# Reading a minibinder's interface with a rubrerythrin domain

The starting design is a 94-residue minibinder that rests its second and fourth helices against a largely helical target, a rubrerythrin diiron-binding domain-containing protein from Candidatus Cloacimonadota.

Target sequence: MAVYSVNEIIELAVQIERNGYAFYHEATKRKGLDDRSLDFLTLLRDQELNHEKTFLNLRDDMDSTMLELSQDWDMVSSYLKTIVESRIFDSEHSAIRMATEASDLRSIVDFAITFEKDTLLFFHALNDAITNPKARQALARIINEEVSHVLRLNDFKKTII

Starting binder sequence: GVEERKRRVDEIFDKSPIGVQFVLALGALFGDLPTPEDLEVAVYAMERVMERVDELSDTRKVTLQVVLVDLIDGGLEDSDAARRVREALEKLFQ

Computed backbone of the complex, before any changes:
């Protein structure tokens, strides 16, 4: 039995990107950031905004042919429910609160890595639901960018004393 | 214990398309893995996915590469788990 409709899944993707934007934007306001750290967080923020726009365009292109349910949709939607329920940012407000209350830059980076991992799980699961080739290609590009975020956040973390 | 958890992985994976196996293995690998049992189950799930590595898209292979490198860089002290992760990485980079 499917937990989510097609529309609900796209709205969740939009919300995930909004939460990421909100987190990174708030992180850029921290006092004592050097230029490299600020530029890096700003880049991540702006990429989340671009991803949000991509999902909004998919939503606004509401032909059912874009998101055809796969034979495995009931199983995939159950994973999506678990991922959504365990995500680190459940709203823009919670994302902002976590960025504001983070004790230091290392905590910001740790929260960011968790967010990116939550996001990757969700998008890989979503990729199994999508059959439209253009939508799959757009999602693949977003996934590759989110993977690079994990890699770069880990590398950046090594530079924090 | 660990053998029961591995049997449960097998039961689910045997019924699952590669995409489902991938997401489940990725979720396990993303965990904190606080116990040797948690680590063993995650590595076992990874190895099940690697049996079907030729069915993984480039996007999934890249994701798995990054995750496994991160696991090694995080100081994987279990020498058997580290060896198995490095073997998977060798296949992924081929």
């Amino acid at each position: 039995m499917a937990v989510y409709s097609v529309n609900e899944i796209i709205e969740l993707a939009v919300q995930i990107e909004r939460n990421g934007y909100a987190f990174y934007h708030e992180a850029t306001k921290r006092k004592g950031l050097d230029d490299r750290s600020l530029d890096f967080l700003t880049l991540l923020r702006d990429q989340e905004l671009n991803h949000e726009k991509t999902f909004l365009n998919l939503r606004d292109d509401m032909d059912s042919t874009m998101l055809e349910l796969s034979q495995d949709w009931d199983m995939v939607s159950s994973y999506l429910k678990t991922i959504v329920e365990s995500r680190i940012f459940d709203s823009e407000h919670s994302a902002i609160r976590m960025a504001t209350e983070a004790s230091d830059l290392r905590s910001i980076v740790d929260f960011a890595i968790t967010f990116e991992k939550d996001t990757l799980l969700f998008f890989h699961a979503l990729n199994d639901a999508i059959t439209n080739p253009k939508a799959r290609q757009a999602l693949a590009r977003i996934i590759n960018e989110e993977v690079s975020h994990v890699l770069r956040l880990n590398d950046f973390k090594k530079t924090i004393i | 214990g660990v053998e029961e958890r591995k049997r449960r992985v097998d039961e689910i994976f045997d019924k699952s398309p590669i995409g489902v196996q991938f997401v489940l293995a990725l979720g396990a690998l993303f965990g904190d893995l606080p116990t040797p049992e948690d680590l063993e189950v995650a590595v076992y799930a990874m190895e099940r996915v690697m049996e079907r590595v030729d069915e993984l898209s480039d996007t999934r292979k890249v994701t798995l590469q990054v995750v496994l490198v991160d696991l090694i860089d995080g100081g994987l002290e279990d020498s058997d788990a580290a060896r198995r992760v490095r073997e998977a990485l060798e296949k992924l980079f081929q």

Binder helix 2 lies across target Met75, Tyr79 and the stretch from Lys117 to Ala125. Helix 4 runs from target His124 and Asp128 past Ile143 and Val147 to Asn154. All structures and binding effects here are computed, not measured. Each variant changes binder residues in the reference, the best design so far.

## Threonine 59 to valine, aspartate 70 to leucine

Thr59 touches target Ile143, while Asp70 forms a salt bridge with target Lys117 and a hydrogen bond with Asn154. Is this variant predicted to improve on the starting design?

Yes, and it becomes the reference. Val59 adds target Ala140. Leu70 loses both polar links, but neighboring binder residues gain target Val147, Val150 and Leu151. Nonpolar packing probably suits this greasy stretch.

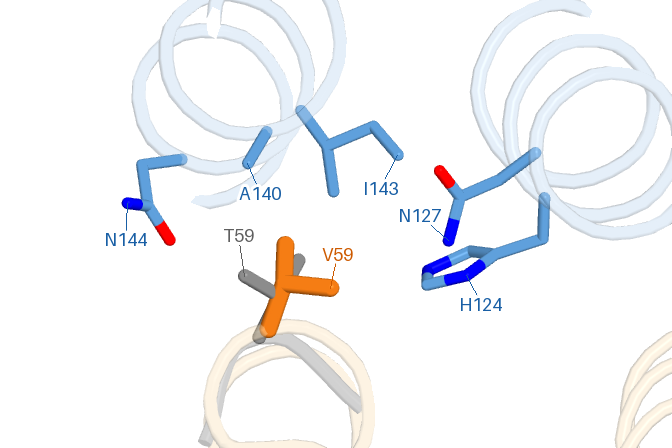
Threonine 59 to valine near target Ala140 and Ile143, with the old side chain gray, the new orange and target residues blue. Dashes in these pictures mark polar contacts in a single prediction; the discussion ignores those that don't recur across predictions.

## Leucine 26 to phenylalanine, phenylalanine 30 to asparagine, valine 59 to histidine, glutamine 65 to arginine

On the target, Leu26 touches Leu121, Phe30 Lys117 and Leu121, Val59 Ala140 and Ile143, and Gln65 Leu151. Do these changes raise, lower or preserve predicted binding?

They lower it. Phe26 reaches more residues and Asn30 hydrogen-bonds to target Asp118, but Asn30 leaves target Leu121, His59 leaves Ile143 and Arg65 disengages. Lost nonpolar contact may outweigh the gains.

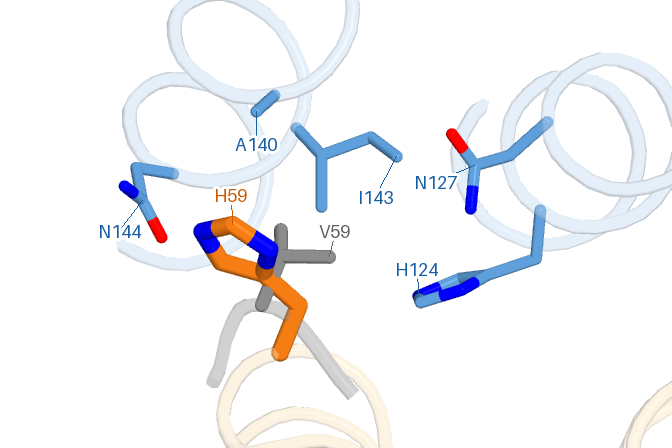
Valine 59 to histidine near target Ala140 and Ile143.

## Valine 23 to asparagine, tyrosine 44 to histidine, arginine 60 to glutamine, serine 79 to glutamate

Val23 meets target Tyr79 and His124; Arg60 bonds to target His124's backbone and pairs with Asp128. Binder Tyr44 and Ser79 make no lasting contact. Can these changes be regarded as beneficial?

Yes, they are predicted to be, and all four enter the reference. Asn23 touches target Ala125 and makes a backbone hydrogen bond with Tyr79. Gln60 loses arginine's bonds, while Leu70 settles against target Leu151 and Asn154. Better seating may explain the gain, though no single change can be credited.

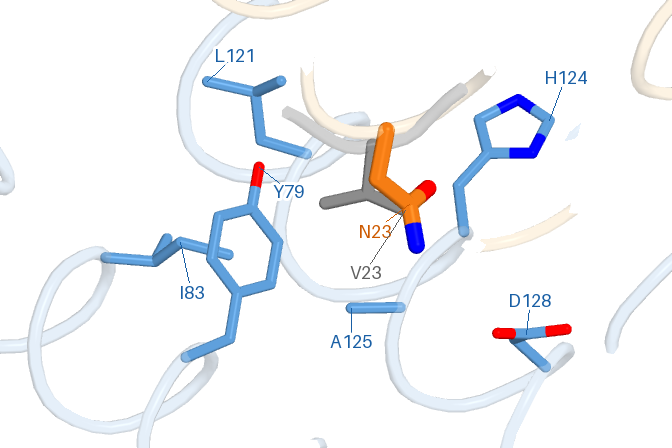
Valine 23 to asparagine near target Tyr79 and Ala125.

## Leucine 24 to methionine, phenylalanine 30 to tyrosine, glutamine 60 to asparagine, valine 66 to lysine

On the target, Leu24 touches Tyr79, Phe30 Lys117, Leu120 and Leu121, and Val66 Val147 and Leu151; Gln60 grazes His124. Do these changes affect binding?

They seem to: predicted binding weakens sharply. Met24 keeps its contact and Asn60 hydrogen-bonds to target His124, but Tyr30 loses target Leu121, Lys66 loses Leu151 and Asn23 loses its backbone bond. Polar groups probably fit these leucine patches poorly.

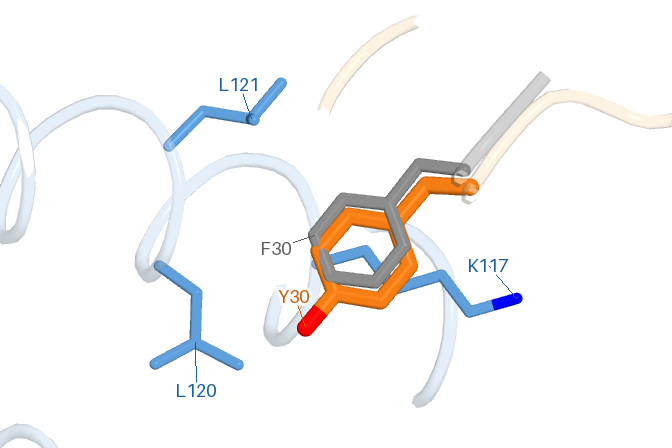
Phenylalanine 30 to tyrosine beside target Lys117, Leu120 and Leu121.

## Leucine 26 to valine, phenylalanine 30 to methionine, glutamine 60 to glutamate, leucine 70 to glutamine

Leu26 and Phe30 share target Leu121, Gln60 skims target His124, and Leu70 covers target Leu151 and Asn154. Does this variant have better predicted affinity than the reference?

No, far poorer. Val26 loses target His124 and Met30 loses Leu120, while Glu60 sits near the like-charged target Asp128. Thinner packing and repulsion plausibly outweigh new hydrogen bonds from Met30's backbone contact and Gln70.

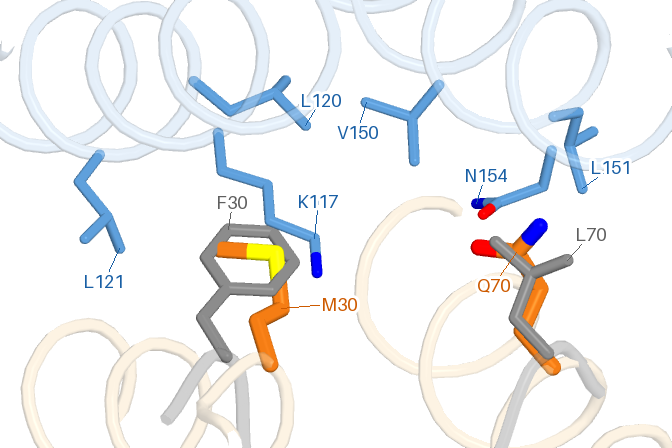
Phenylalanine 30 to methionine and leucine 70 to glutamine, near target Leu121 and Asn154.

## Asparagine 23 to valine, valine 59 to threonine, leucine 70 to aspartate, glutamate 79 to serine

These changes restore starting residues. On the target, Asn23 meets Tyr79 and Ala125, Val59 His124 and Ala140, and Leu70 Leu151 and Asn154. Binder Glu79 has no steady partner. Is an improvement predicted?

No, a step backward. Val23 trades target Tyr79 for His124, Thr59 makes only glancing contacts, and Asp70 hydrogen-bonds to target Asn154 but leaves Leu151. This again suggests that positions 59 and 70 prefer nonpolar side chains.

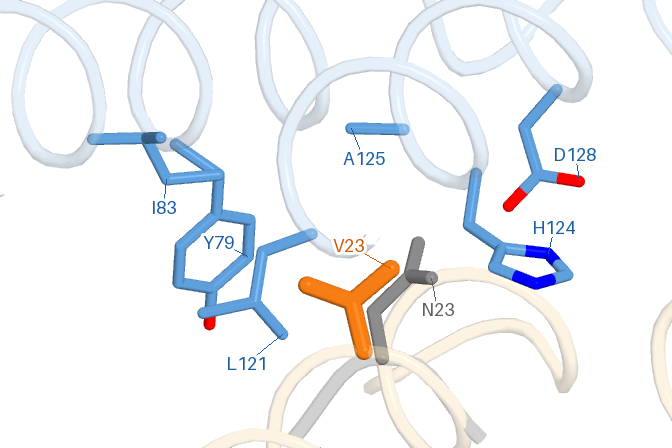
Asparagine 23 to valine near target Tyr79, His124 and Ala125.

## Glycine 19 to serine, leucine 26 to alanine, glycine 27 to aspartate, leucine 70 to isoleucine

On the target, Gly19 grazes Asp128 and Gly27 Leu121; Leu26 covers Leu121 and His124, and Leu70 Leu151 and Asn154. Does predicted binding rise, fall or hold?

It falls. Ser19 meets target Asp128 and Ile70 adds Val150, but Ala26 hardly reaches Leu121, and Asp27 puts a charge against it. Binder Asp73 also approaches target Asp155. Lost packing and ill-placed charges are likely costs.

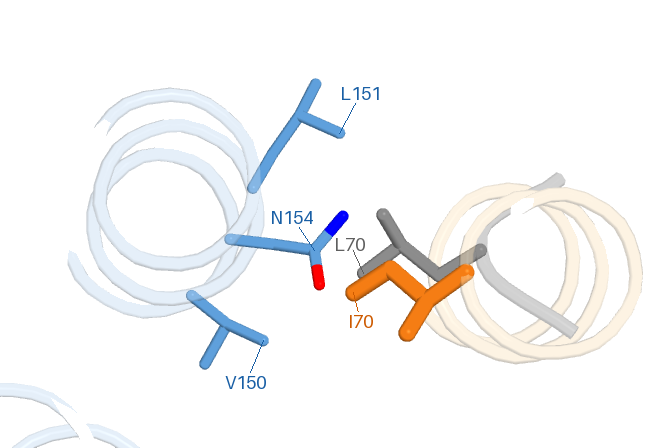
Leucine 70 to isoleucine beside target Val150, Leu151 and Asn154.

## Alanine 45 to methionine, valine 62 to alanine, lysine 91 to arginine, phenylalanine 93 to arginine

Of these, only Val62 reaches the target, brushing Asn144 and Val147. Are the changes beneficial for engagement?

No, they are predicted to be inconsequential, and the reference stands. Ala62 brushes the same pair, the other three stay out of contact, and gains and losses elsewhere apparently balance.

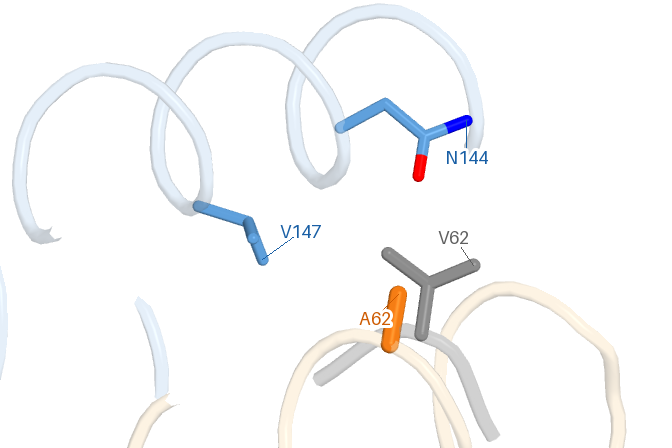
Valine 62 to alanine near target Asn144 and Val147.

## Asparagine 23 to arginine, leucine 26 to isoleucine, phenylalanine 30 to glutamine, leucine 70 to alanine

Asn23 meets target Tyr79, Leu26 and Phe30 cover target Leu121, and Leu70 covers target Leu151. Is binding affected?

It seems so: predicted binding weakens greatly. The model cannot place the binder reliably, so no contacts can be read. Removing nonpolar bulk from both helices is one possible cause.

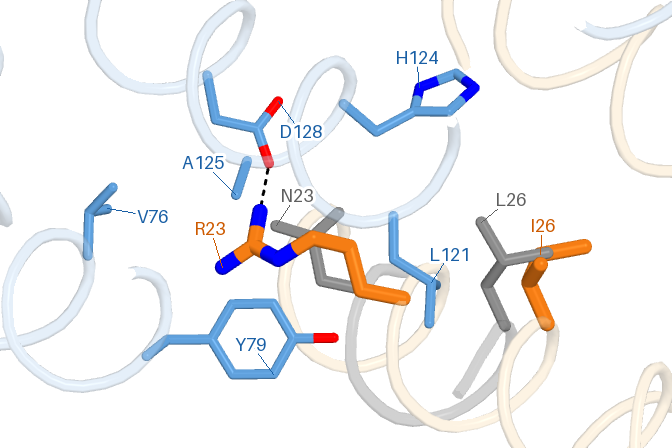
Asparagine 23 to arginine and leucine 26 to isoleucine, with target Tyr79, Leu121 and His124.

## Valine 20 to tyrosine, valine 62 to histidine, valine 66 to phenylalanine, leucine 70 to tyrosine

On the target, Val20 touches Met75, Val62 grazes Asn144 and Val147, and Val66 and Leu70 share Leu151. Do these rings give better predicted affinity?

No, much poorer. Yet Tyr20 adds target Tyr79, His62 presses on Asn144, Phe66 keeps its partners and Tyr70 hydrogen-bonds to Asn154. The contacts do not explain the drop; crowding along helix 4 is only a guess.

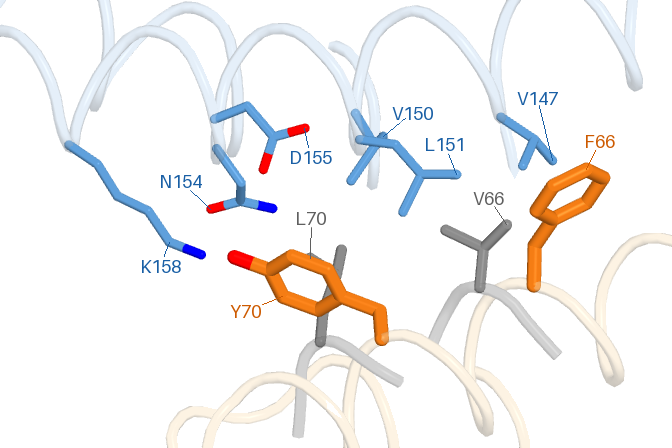
Leucine 70 to tyrosine and valine 66 to phenylalanine, near target Val147, Leu151 and Asn154.

## Valine 20 to phenylalanine, asparagine 23 to valine

Val20 rests on target Met75, and Asn23 on target Tyr79 and Ala125. Is this variant predicted to surpass the reference?

No, it is roughly equal and is not kept. Phe20 adds target Tyr79, while Val23 adds His124 but loses the backbone bond. Extra packing may offset that loss.

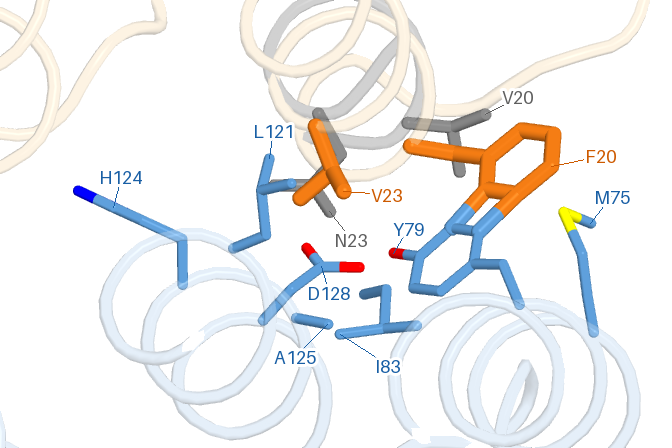
Asparagine 23 to valine and valine 20 to phenylalanine, near target Met75 and Tyr79.

## Asparagine 23 to phenylalanine, valine 59 to phenylalanine, leucine 70 to phenylalanine, aspartate 73 to tyrosine

On the target, Asn23 meets Tyr79, Val59 Ala140 and Leu70 Leu151, while Asp73 forms a salt bridge with Lys158. Do these changes raise, lower or preserve predicted binding?

They lower it steeply, leaving no trustworthy docked arrangement. Three rings on helix 4 and the removal of a charge pair may be responsible, but no contacts are available to tell.

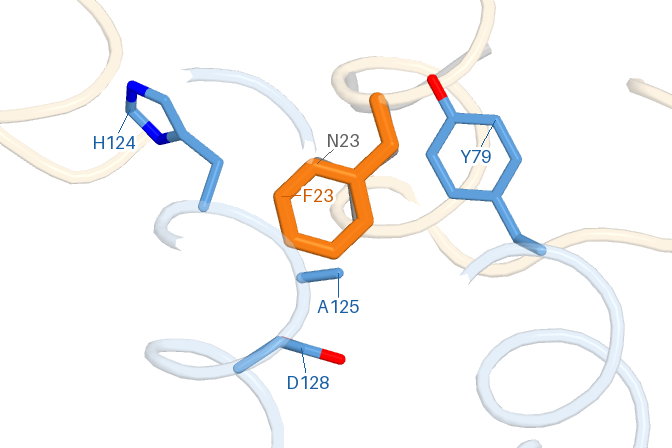
Asparagine 23 to phenylalanine, with target Tyr79, His124 and Ala125.

## Glutamine 60 to valine, leucine 70 to alanine

Gln60 skims target His124, and Leu70 lies against target Leu151 and Asn154. Can this pair be regarded as beneficial?

No, it is predicted to be detrimental. Val60 still skims target His124, whereas Ala70 scarcely reaches Leu151. The shortened side chain at 70 is the likelier cause.

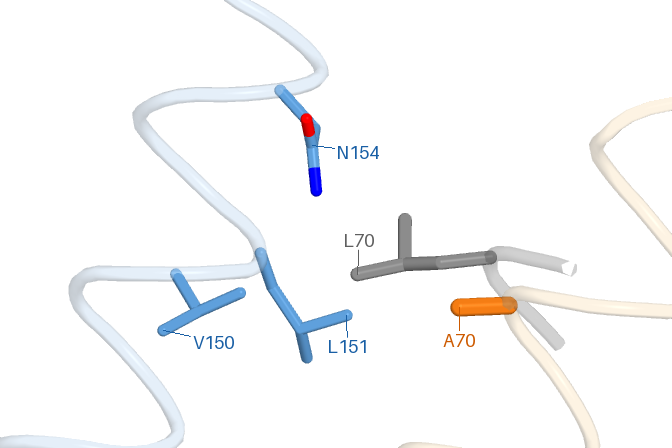
Leucine 70 to alanine near target Leu151 and Asn154.

## Proline 17 to glutamine, phenylalanine 30 to leucine, valine 62 to proline, aspartate 73 to leucine

On the target, Pro17 grazes Asp72 and Val62 Asn144 and Val147; Phe30 covers Lys117, Leu120 and Leu121, and Asp73 pairs with Lys158. Do these changes affect binding?

They seem to: predicted binding is far weaker. Gln17 and Pro62 touch only lightly, Leu30 misses target Leu120 and Leu73 cannot form the salt bridge. Proline may also distort helix 4.

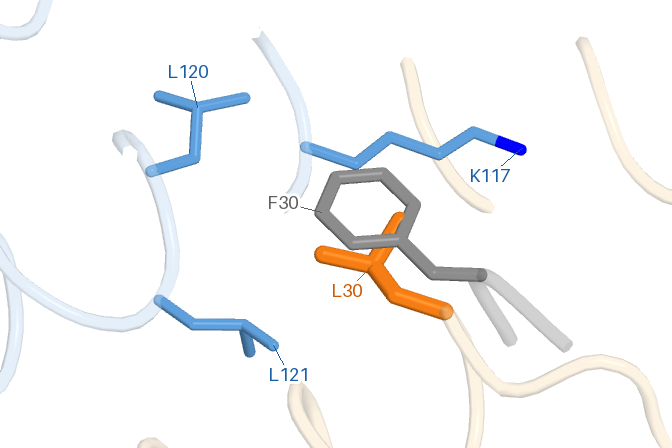
Phenylalanine 30 to leucine beside target Lys117, Leu120 and Leu121.

## Asparagine 23 to tyrosine, valine 62 to tyrosine

Asn23 meets target Tyr79 and Ala125, and Val62 brushes target Asn144 and Val147. Do two tyrosines give better predicted affinity?

No, about equal, so the reference stays. Tyr23 keeps the backbone bond and adds target Val76 and Asp128; Tyr62 packs more closely and hydrogen-bonds to target Ser148. Both rings apparently fit, but their added contacts bring no clear gain.

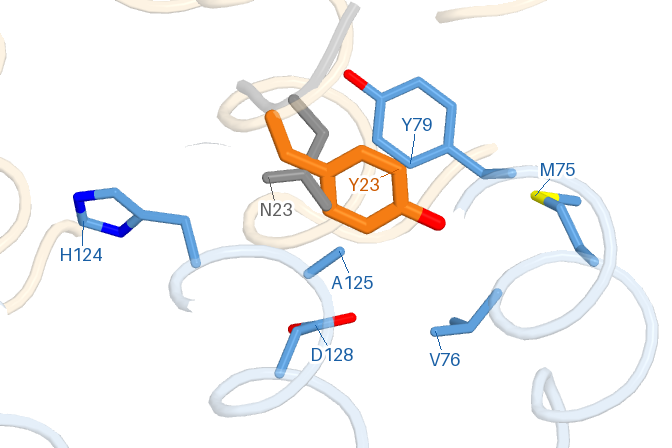
Asparagine 23 to tyrosine near target Val76, Tyr79 and Asp128.

## What this target wants from a binder

The best design comes from the third variant and is predicted to bind far better than the start, with a confidently modelled interface. It carries Asn23, His44, Val59, Gln60, Leu70 and Glu79.

Final binder sequence: GVEERKRRVDEIFDKSPIGVQFNLALGALFGDLPTPEDLEVAVHAMERVMERVDELSDVQKVTLQVVLVLLIDGGLEDEDAARRVREALEKLFQ

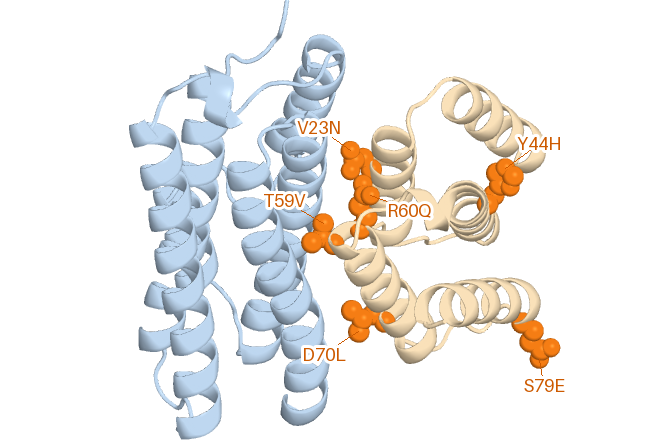
The final complex, with the target pale blue, the binder pale orange and side chains that differ from the start as orange spheres.

Because changes came in groups, preferences at single positions are inferences. On binder helix 2, the predictions favor Leu26 and Phe30 over the target's Leu120 and Leu121 patch; every variant replacing either fared worse. Val20 and Leu24 cover target Met75 and Tyr79, while position 23 accommodates asparagine, valine or tyrosine.

On helix 4, they favor moderately sized nonpolar side chains: Val59 at target Ala140, Val66 at Val147 and Leu151, and Leu70 at Leu151 and Asn154. Binder Asp73 supplies a salt bridge to target Lys158. Binder Phe22 and Thr63, never varied, hold target His124 through packing and, for Thr63, a hydrogen bond.

The predictions argue against shrinking the nonpolar anchors, putting charges on the leucine patches, placing an acid at binder position 60 near target Asp128, and loading helix 4 with several rings or a proline.